# Designing a minibinder against a YbaB/EbfC family protein

The target is a YbaB/EbfC DNA-binding family protein from Microbacterium.

Target sequence: MVAPDFSGVPFDVQERLAARDAKYAAAIARGTAFEAVRTAVETAQGAAVSFQGEVRATVSSRGLLTELHVSARGVALGPRALSRLVTATIREALTNLQENLTNAIEEADPGVAGASVLSEMRAGLVGPLSLLDAEGPVQGLR

Starting binder: SFRDKLYNIMSKIPFQSIKEILSDLKFFKESGILSKEEARKKLASYAPDIARLMRIAVTTPEQLEEVLKLIREVLN

Every structure and binding effect described here is computed, not measured.

## L to Y at position 53

Q: The starting binder is the first template, the design to beat. Its L53 rests against target I28 and G31. After swapping L to Y at position 53, which is predicted to bind more tightly, variant or template?

A: The template. The variant has no reliable modelled pose. Tyrosine is probably too bulky for a spot so close to the target helix.

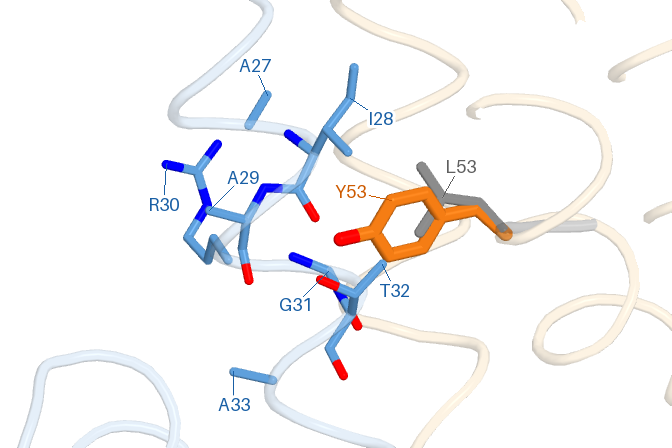
L to Y at position 53, overlaid on the template's pose, with the old side chain gray, the new one orange and target residues, including I28 and G31, blue. Here and below, any dashes link polar atoms that lie close in one sampled model; the text follows the consensus of the predictions, so the two can differ.

## L to K at position 53

Q: Does swapping L to K at position 53, the same leucine beside target I28 and G31, improve the fit?

A: No, predicted binding worsens, and the binder's placement is again uncertain. Lysine brings a charge to a nonpolar contact. Together with the tyrosine result, this suggests a preference for a modestly sized hydrophobic side chain.

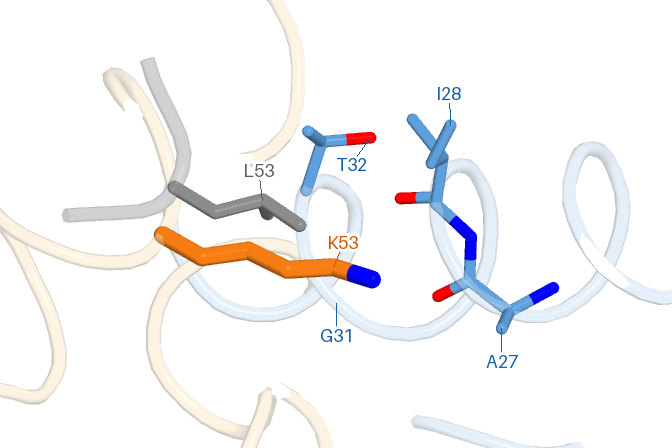
L to K at position 53, overlaid on the template's pose, with target A27, I28, G31 and T32.

## D to W at position 24

Q: Binder D24 forms salt bridges with target R20 and K23 and a hydrogen bond with target Y24. Does swapping D to W at position 24 damage binding?

A: It does; predicted binding suffers. No dependable pose emerges, but a large, neutral ring cannot replace those salt bridges, which is the likely problem.

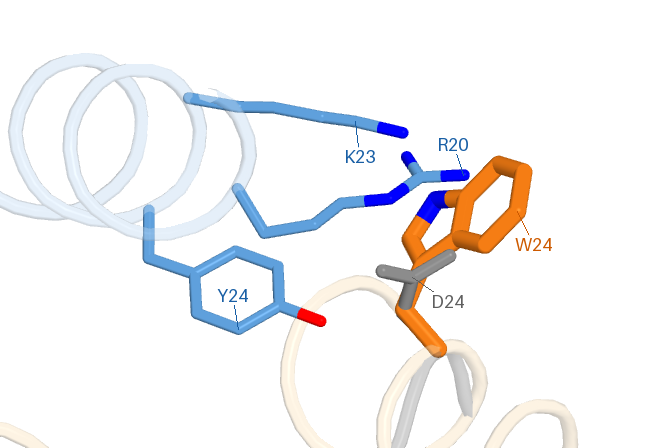
D to W at position 24, overlaid on the template's pose, with target R20, K23 and Y24.

## E to K at position 20

Q: Binder E20 makes a salt bridge with target R30. Swap E to K at position 20 and compare with the template: which is expected to bind more tightly?

A: The template is. The variant cannot be placed with confidence. Reversing the charge plausibly turns attraction to target R30 into repulsion.

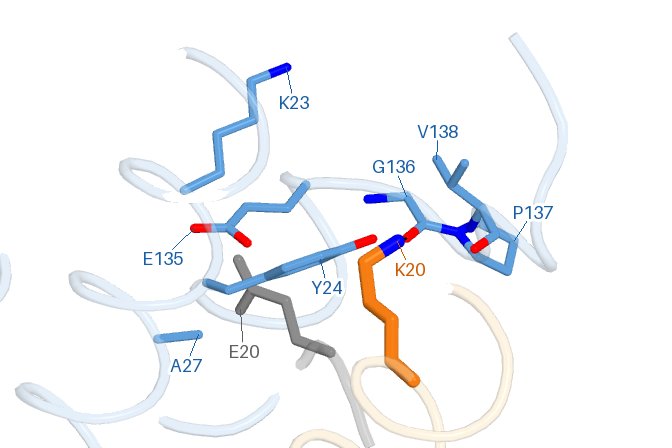
E to K at position 20, with target K23, Y24, A27 and E135 through V138.

## I to N at position 56

Q: Binder I56 lies against target E35. Does swapping I to N at position 56 improve complementarity?

A: No, predicted binding is about the same, and the template keeps I56. The asparagine touches target E35 and R38, hydrogen bonding to the former and, through its backbone, to the latter. Binder L53 meanwhile loses contact with target I28. The gains and losses may simply cancel.

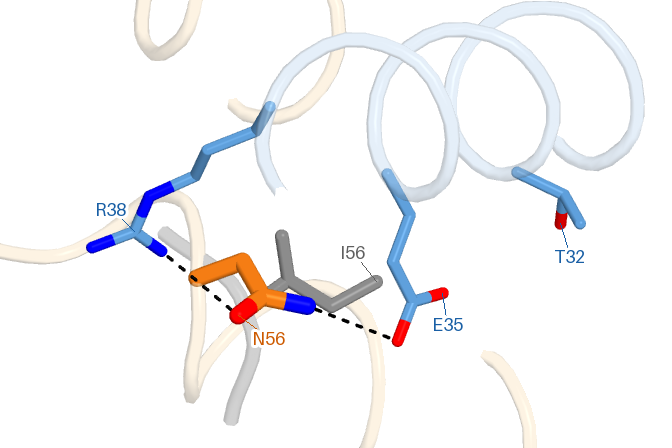
I to N at position 56, with target T32, E35 and R38.

## Y to E at position 46

Q: Binder Y46 hydrogen bonds to target D21 and leans on target Y24 and I28. Does swapping Y to E at position 46 harm binding?

A: It doesn't; predicted binding improves greatly, and this design becomes the template. E46 forms a salt bridge with target R20 and still touches target Y24. The new charge pair probably outweighs having the negative target D21 nearby.

The whole pose also shifts, so the benefit may be spread more widely. Binder F2 and K5 reach target V117, and K5 pairs with target E120, while binder L6, I9 and P14 let go of target V41, E120 and G31, respectively.

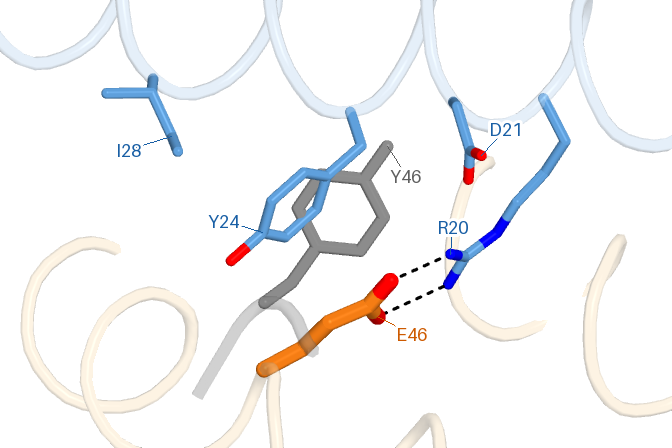
Y to E at position 46, with target R20, D21, Y24 and I28.

## Y to D at position 7

Q: In the new template, binder Y7 sits against target F34, R38 and V41 and hydrogen bonds to target E42. Which is predicted to hold more tightly, the template or a variant with Y to D at position 7?

A: The template. D7 only grazes target R38. Binder M10, I13 and P14 gain contacts, but binder F2 and K5 leave target V117. Aspartate seems too short to replace the ring's broad surface or its hydrogen bond.

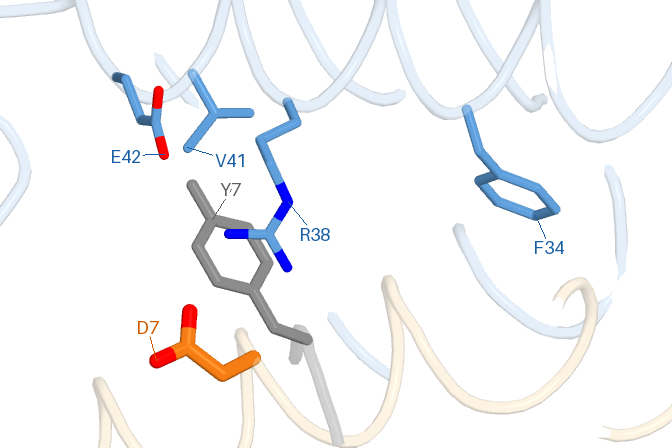
Y to D at position 7, with target F34, R38, V41 and E42.

## S to A at position 17

Q: Binder S17 touches target A27 and hydrogen bonds to target R30. Does swapping S to A at position 17 make a better interface?

A: No, computed binding weakens. Alanine still meets target A27 but has no hydroxyl to offer R30. That missing hydrogen bond is the likeliest cause, though contacts also rearrange around binder F2 and R3.

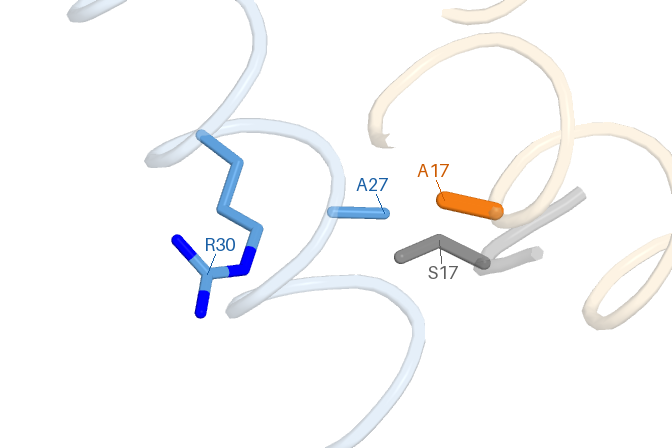
S to A at position 17, with target A27 and R30.

## K to Y at position 5

Q: Binder K5 contacts target V117 and forms a salt bridge with target E120. Does swapping K to Y at position 5 hurt binding?

A: It does; binding is predicted to suffer. The tyrosine lies against target E120, but the salt bridge and the V117 contact are gone. Touching the glutamate appears to be worth less than pairing with its charge.

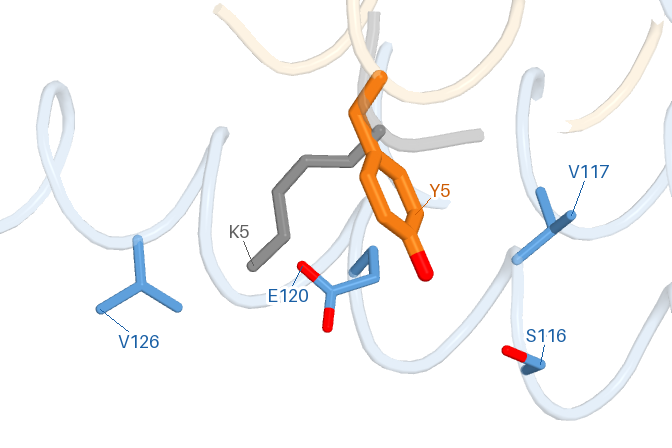
K to Y at position 5, with target S116, V117, E120 and V126.

## L to K at position 6

Q: Binder L6 nestles against target I105 and V117. Compare a variant carrying L to K at position 6 with the template: which has the stronger predicted binding?

A: The template, by a wide margin. K6 meets target M121 instead, and binder F2 and K5 also lose their hold on target V117. Burying a charge is costly, so this hydrophobic patch probably cannot accommodate lysine as it does leucine.

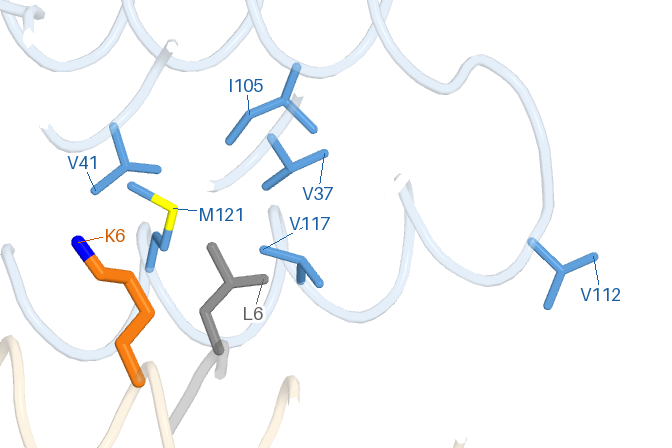
L to K at position 6, with target residues including I105, V117 and M121.

## K to Y at position 42

Q: Binder K42 makes a salt bridge with target D21 while sitting near the like charge of target R20. Does swapping K to Y at position 42 improve complementarity?

A: No, predicted binding is far worse, with no trustworthy pose to inspect. Losing the pairing with target D21 presumably costs much more than is gained by easing repulsion from R20.

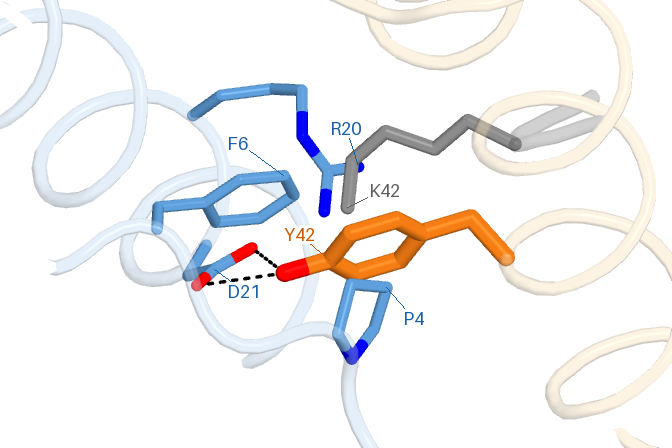
K to Y at position 42, with target P4, F6, R20 and D21.

## D to N at position 49

Q: Binder D49 hydrogen bonds to target Y24 and fits against both that ring and target I28. Does swapping D to N at position 49 damage binding?

A: It does; predicted binding drops sharply, and the binder's position becomes unclear. Asparagine is nearly the same size, which points to aspartate's charge or its strength as a hydrogen bond acceptor as the important feature.

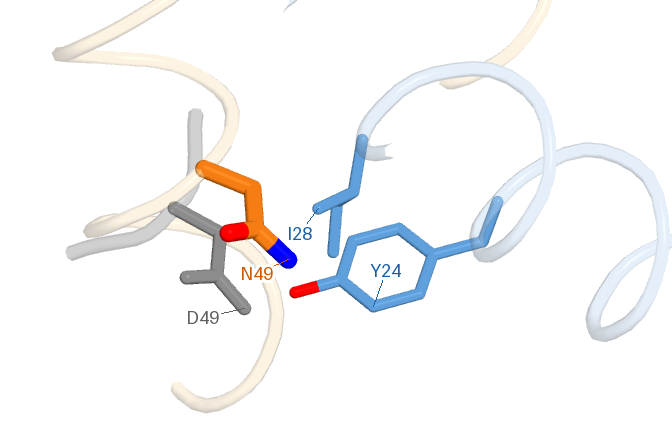
D to N at position 49, overlaid on the template's pose, with target Y24 and I28.

## D to H at position 49

Q: Swapping D to H at position 49 replaces the same partner of target Y24 and I28. Which is expected to bind more tightly, variant or template?

A: The template, by far. This variant also lacks a convincing pose. Histidine and asparagine can both hydrogen bond, so the carboxylate itself seems to matter. Binder D49 shows no salt bridge, however, and its contacts don't fully explain such large losses.

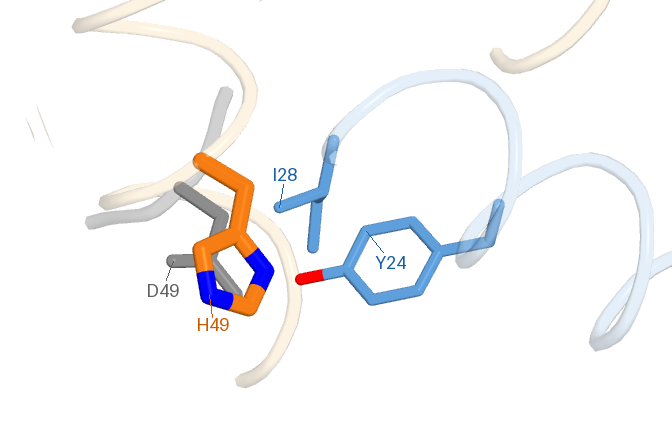
D to H at position 49, overlaid on the template's pose, with target Y24 and I28.

## K to G at position 42

Q: Swapping K to G at position 42 removes the side chain that pairs with target D21 near target R20. Does that improve the fit?

A: No, modelled binding is much weaker. Glycine makes no lasting contact with the target, and the distant salt bridge between binder K5 and target E120 disappears too. Glycine may also loosen the helix, but since tyrosine fares badly here as well, the lost positive charge is the simplest shared explanation.

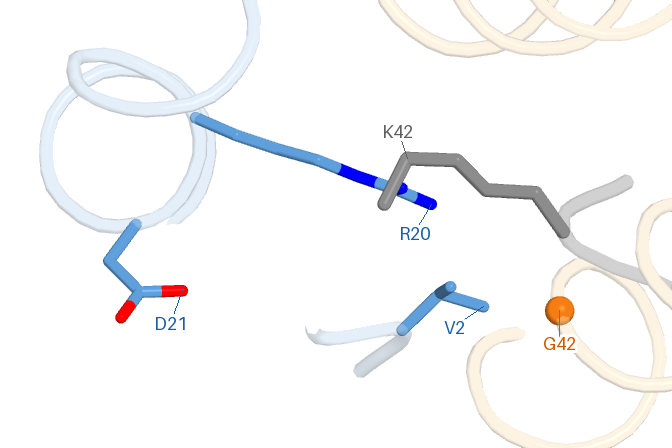
K to G at position 42, with target V2, R20 and D21.

## M to E at position 10

Q: Binder M10 tucks against target F34, V37 and V112. Does swapping M to E at position 10 impair binding?

A: It does; predicted binding declines. The pose shifts, E10 finds no stable partner, and binder L6 comes away from target I105. A charged glutamate likely prefers water to the greasy surface that methionine covers.

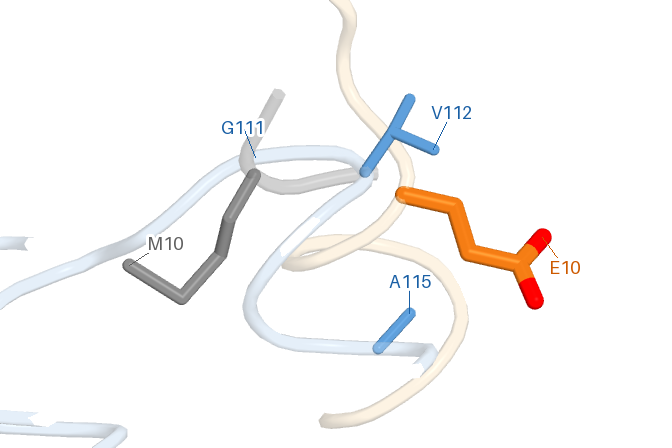
M to E at position 10, with the old binder overlaid on the new pose beside target G111, V112 and A115.

## P to I at position 14

Q: Binder P14 has no consistent contact with the target in the template. With P to I at position 14, which is predicted to bind more tightly, variant or template?

A: The variant, which becomes the template and carries E46 forward. I14 settles against target R30 and F34. It probably helps by extending the hydrophobic face a turn beyond binder M10, and replacing proline may also steady the helix.

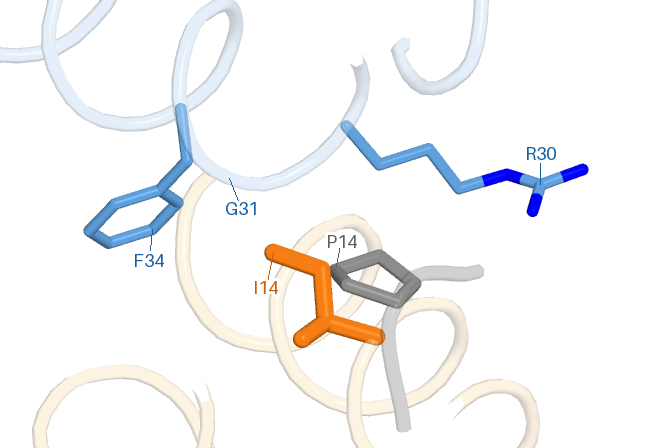
P to I at position 14, with target R30, G31 and F34.

## I to M at position 9

Q: Binder I9 only brushes target A113, S116 and V117. Does swapping I to M at position 9 improve complementarity?

A: No, predicted binding is essentially unchanged, so I9 stays. Methionine just skims target V117. This position seems to lie at the rim of the interface, where neither side chain buries much surface.

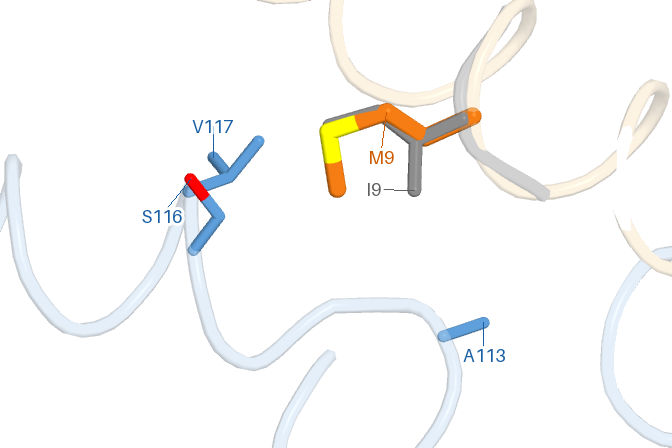
I to M at position 9, with target A113, S116 and V117.

## F to D at position 27

Q: Binder F27 makes glancing contact with target R16. Does swapping F to D at position 27 damage binding?

A: It doesn't; predicted binding holds steady, and the template is kept. D27 makes no persistent contact, even with target R16, while binder K5 and I9 pick up contacts with target E120 and A113. The position is probably too peripheral for this change to matter.

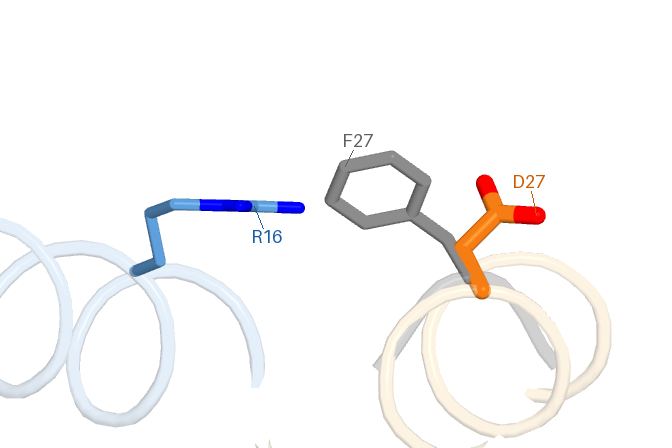
F to D at position 27, with target R16.

## What this target wants from a binder

The best design combines Y to E at position 46 with P to I at position 14. It is predicted to bind far better than the starting binder, and its interface is modelled with confidence.

Final binder: SFRDKLYNIMSKIIFQSIKEILSDLKFFKESGILSKEEARKKLASEAPDIARLMRIAVTTPEQLEEVLKLIREVLN

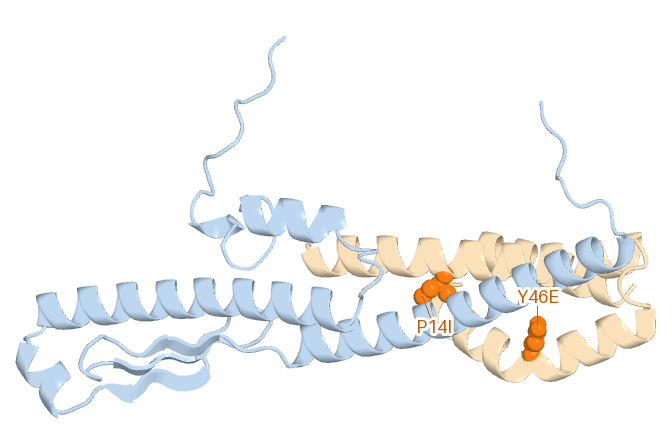
The final complex, with the target pale blue, the binder pale orange and the changed side chains, I14 and E46, as orange spheres.

The predictions favor a hydrophobic face along the binder's first helix. Binder L6 meets target V37, I105 and V117, while binder Y7, M10 and I14 gather around target F34. Position 14 does better with isoleucine than proline, and the charged replacements tried at 6, 7 and 10 all lose ground. Flanking this face, the favored residues are polar: lysine at 5 for target E120 and serine at 17 for target R30.

Around target R20, D21, K23 and Y24, the predictions favor matched charges. That means acidic binder residues at 24 for target K23, at 46 for target R20 and at 49 for the hydrogen bond to target Y24, along with lysine at 42 for target D21. Swaps made in the starting binder also support keeping glutamate at 20 and leucine at 53.

Binder positions 9, 27 and 56 each tolerate the one swap tried, without benefit. The changes most worth avoiding, going by predicted binding, are putting lysine into the hydrophobic contact at position 6, removing the lysine at 42, and replacing the aspartate at 49, even with something as similar as asparagine.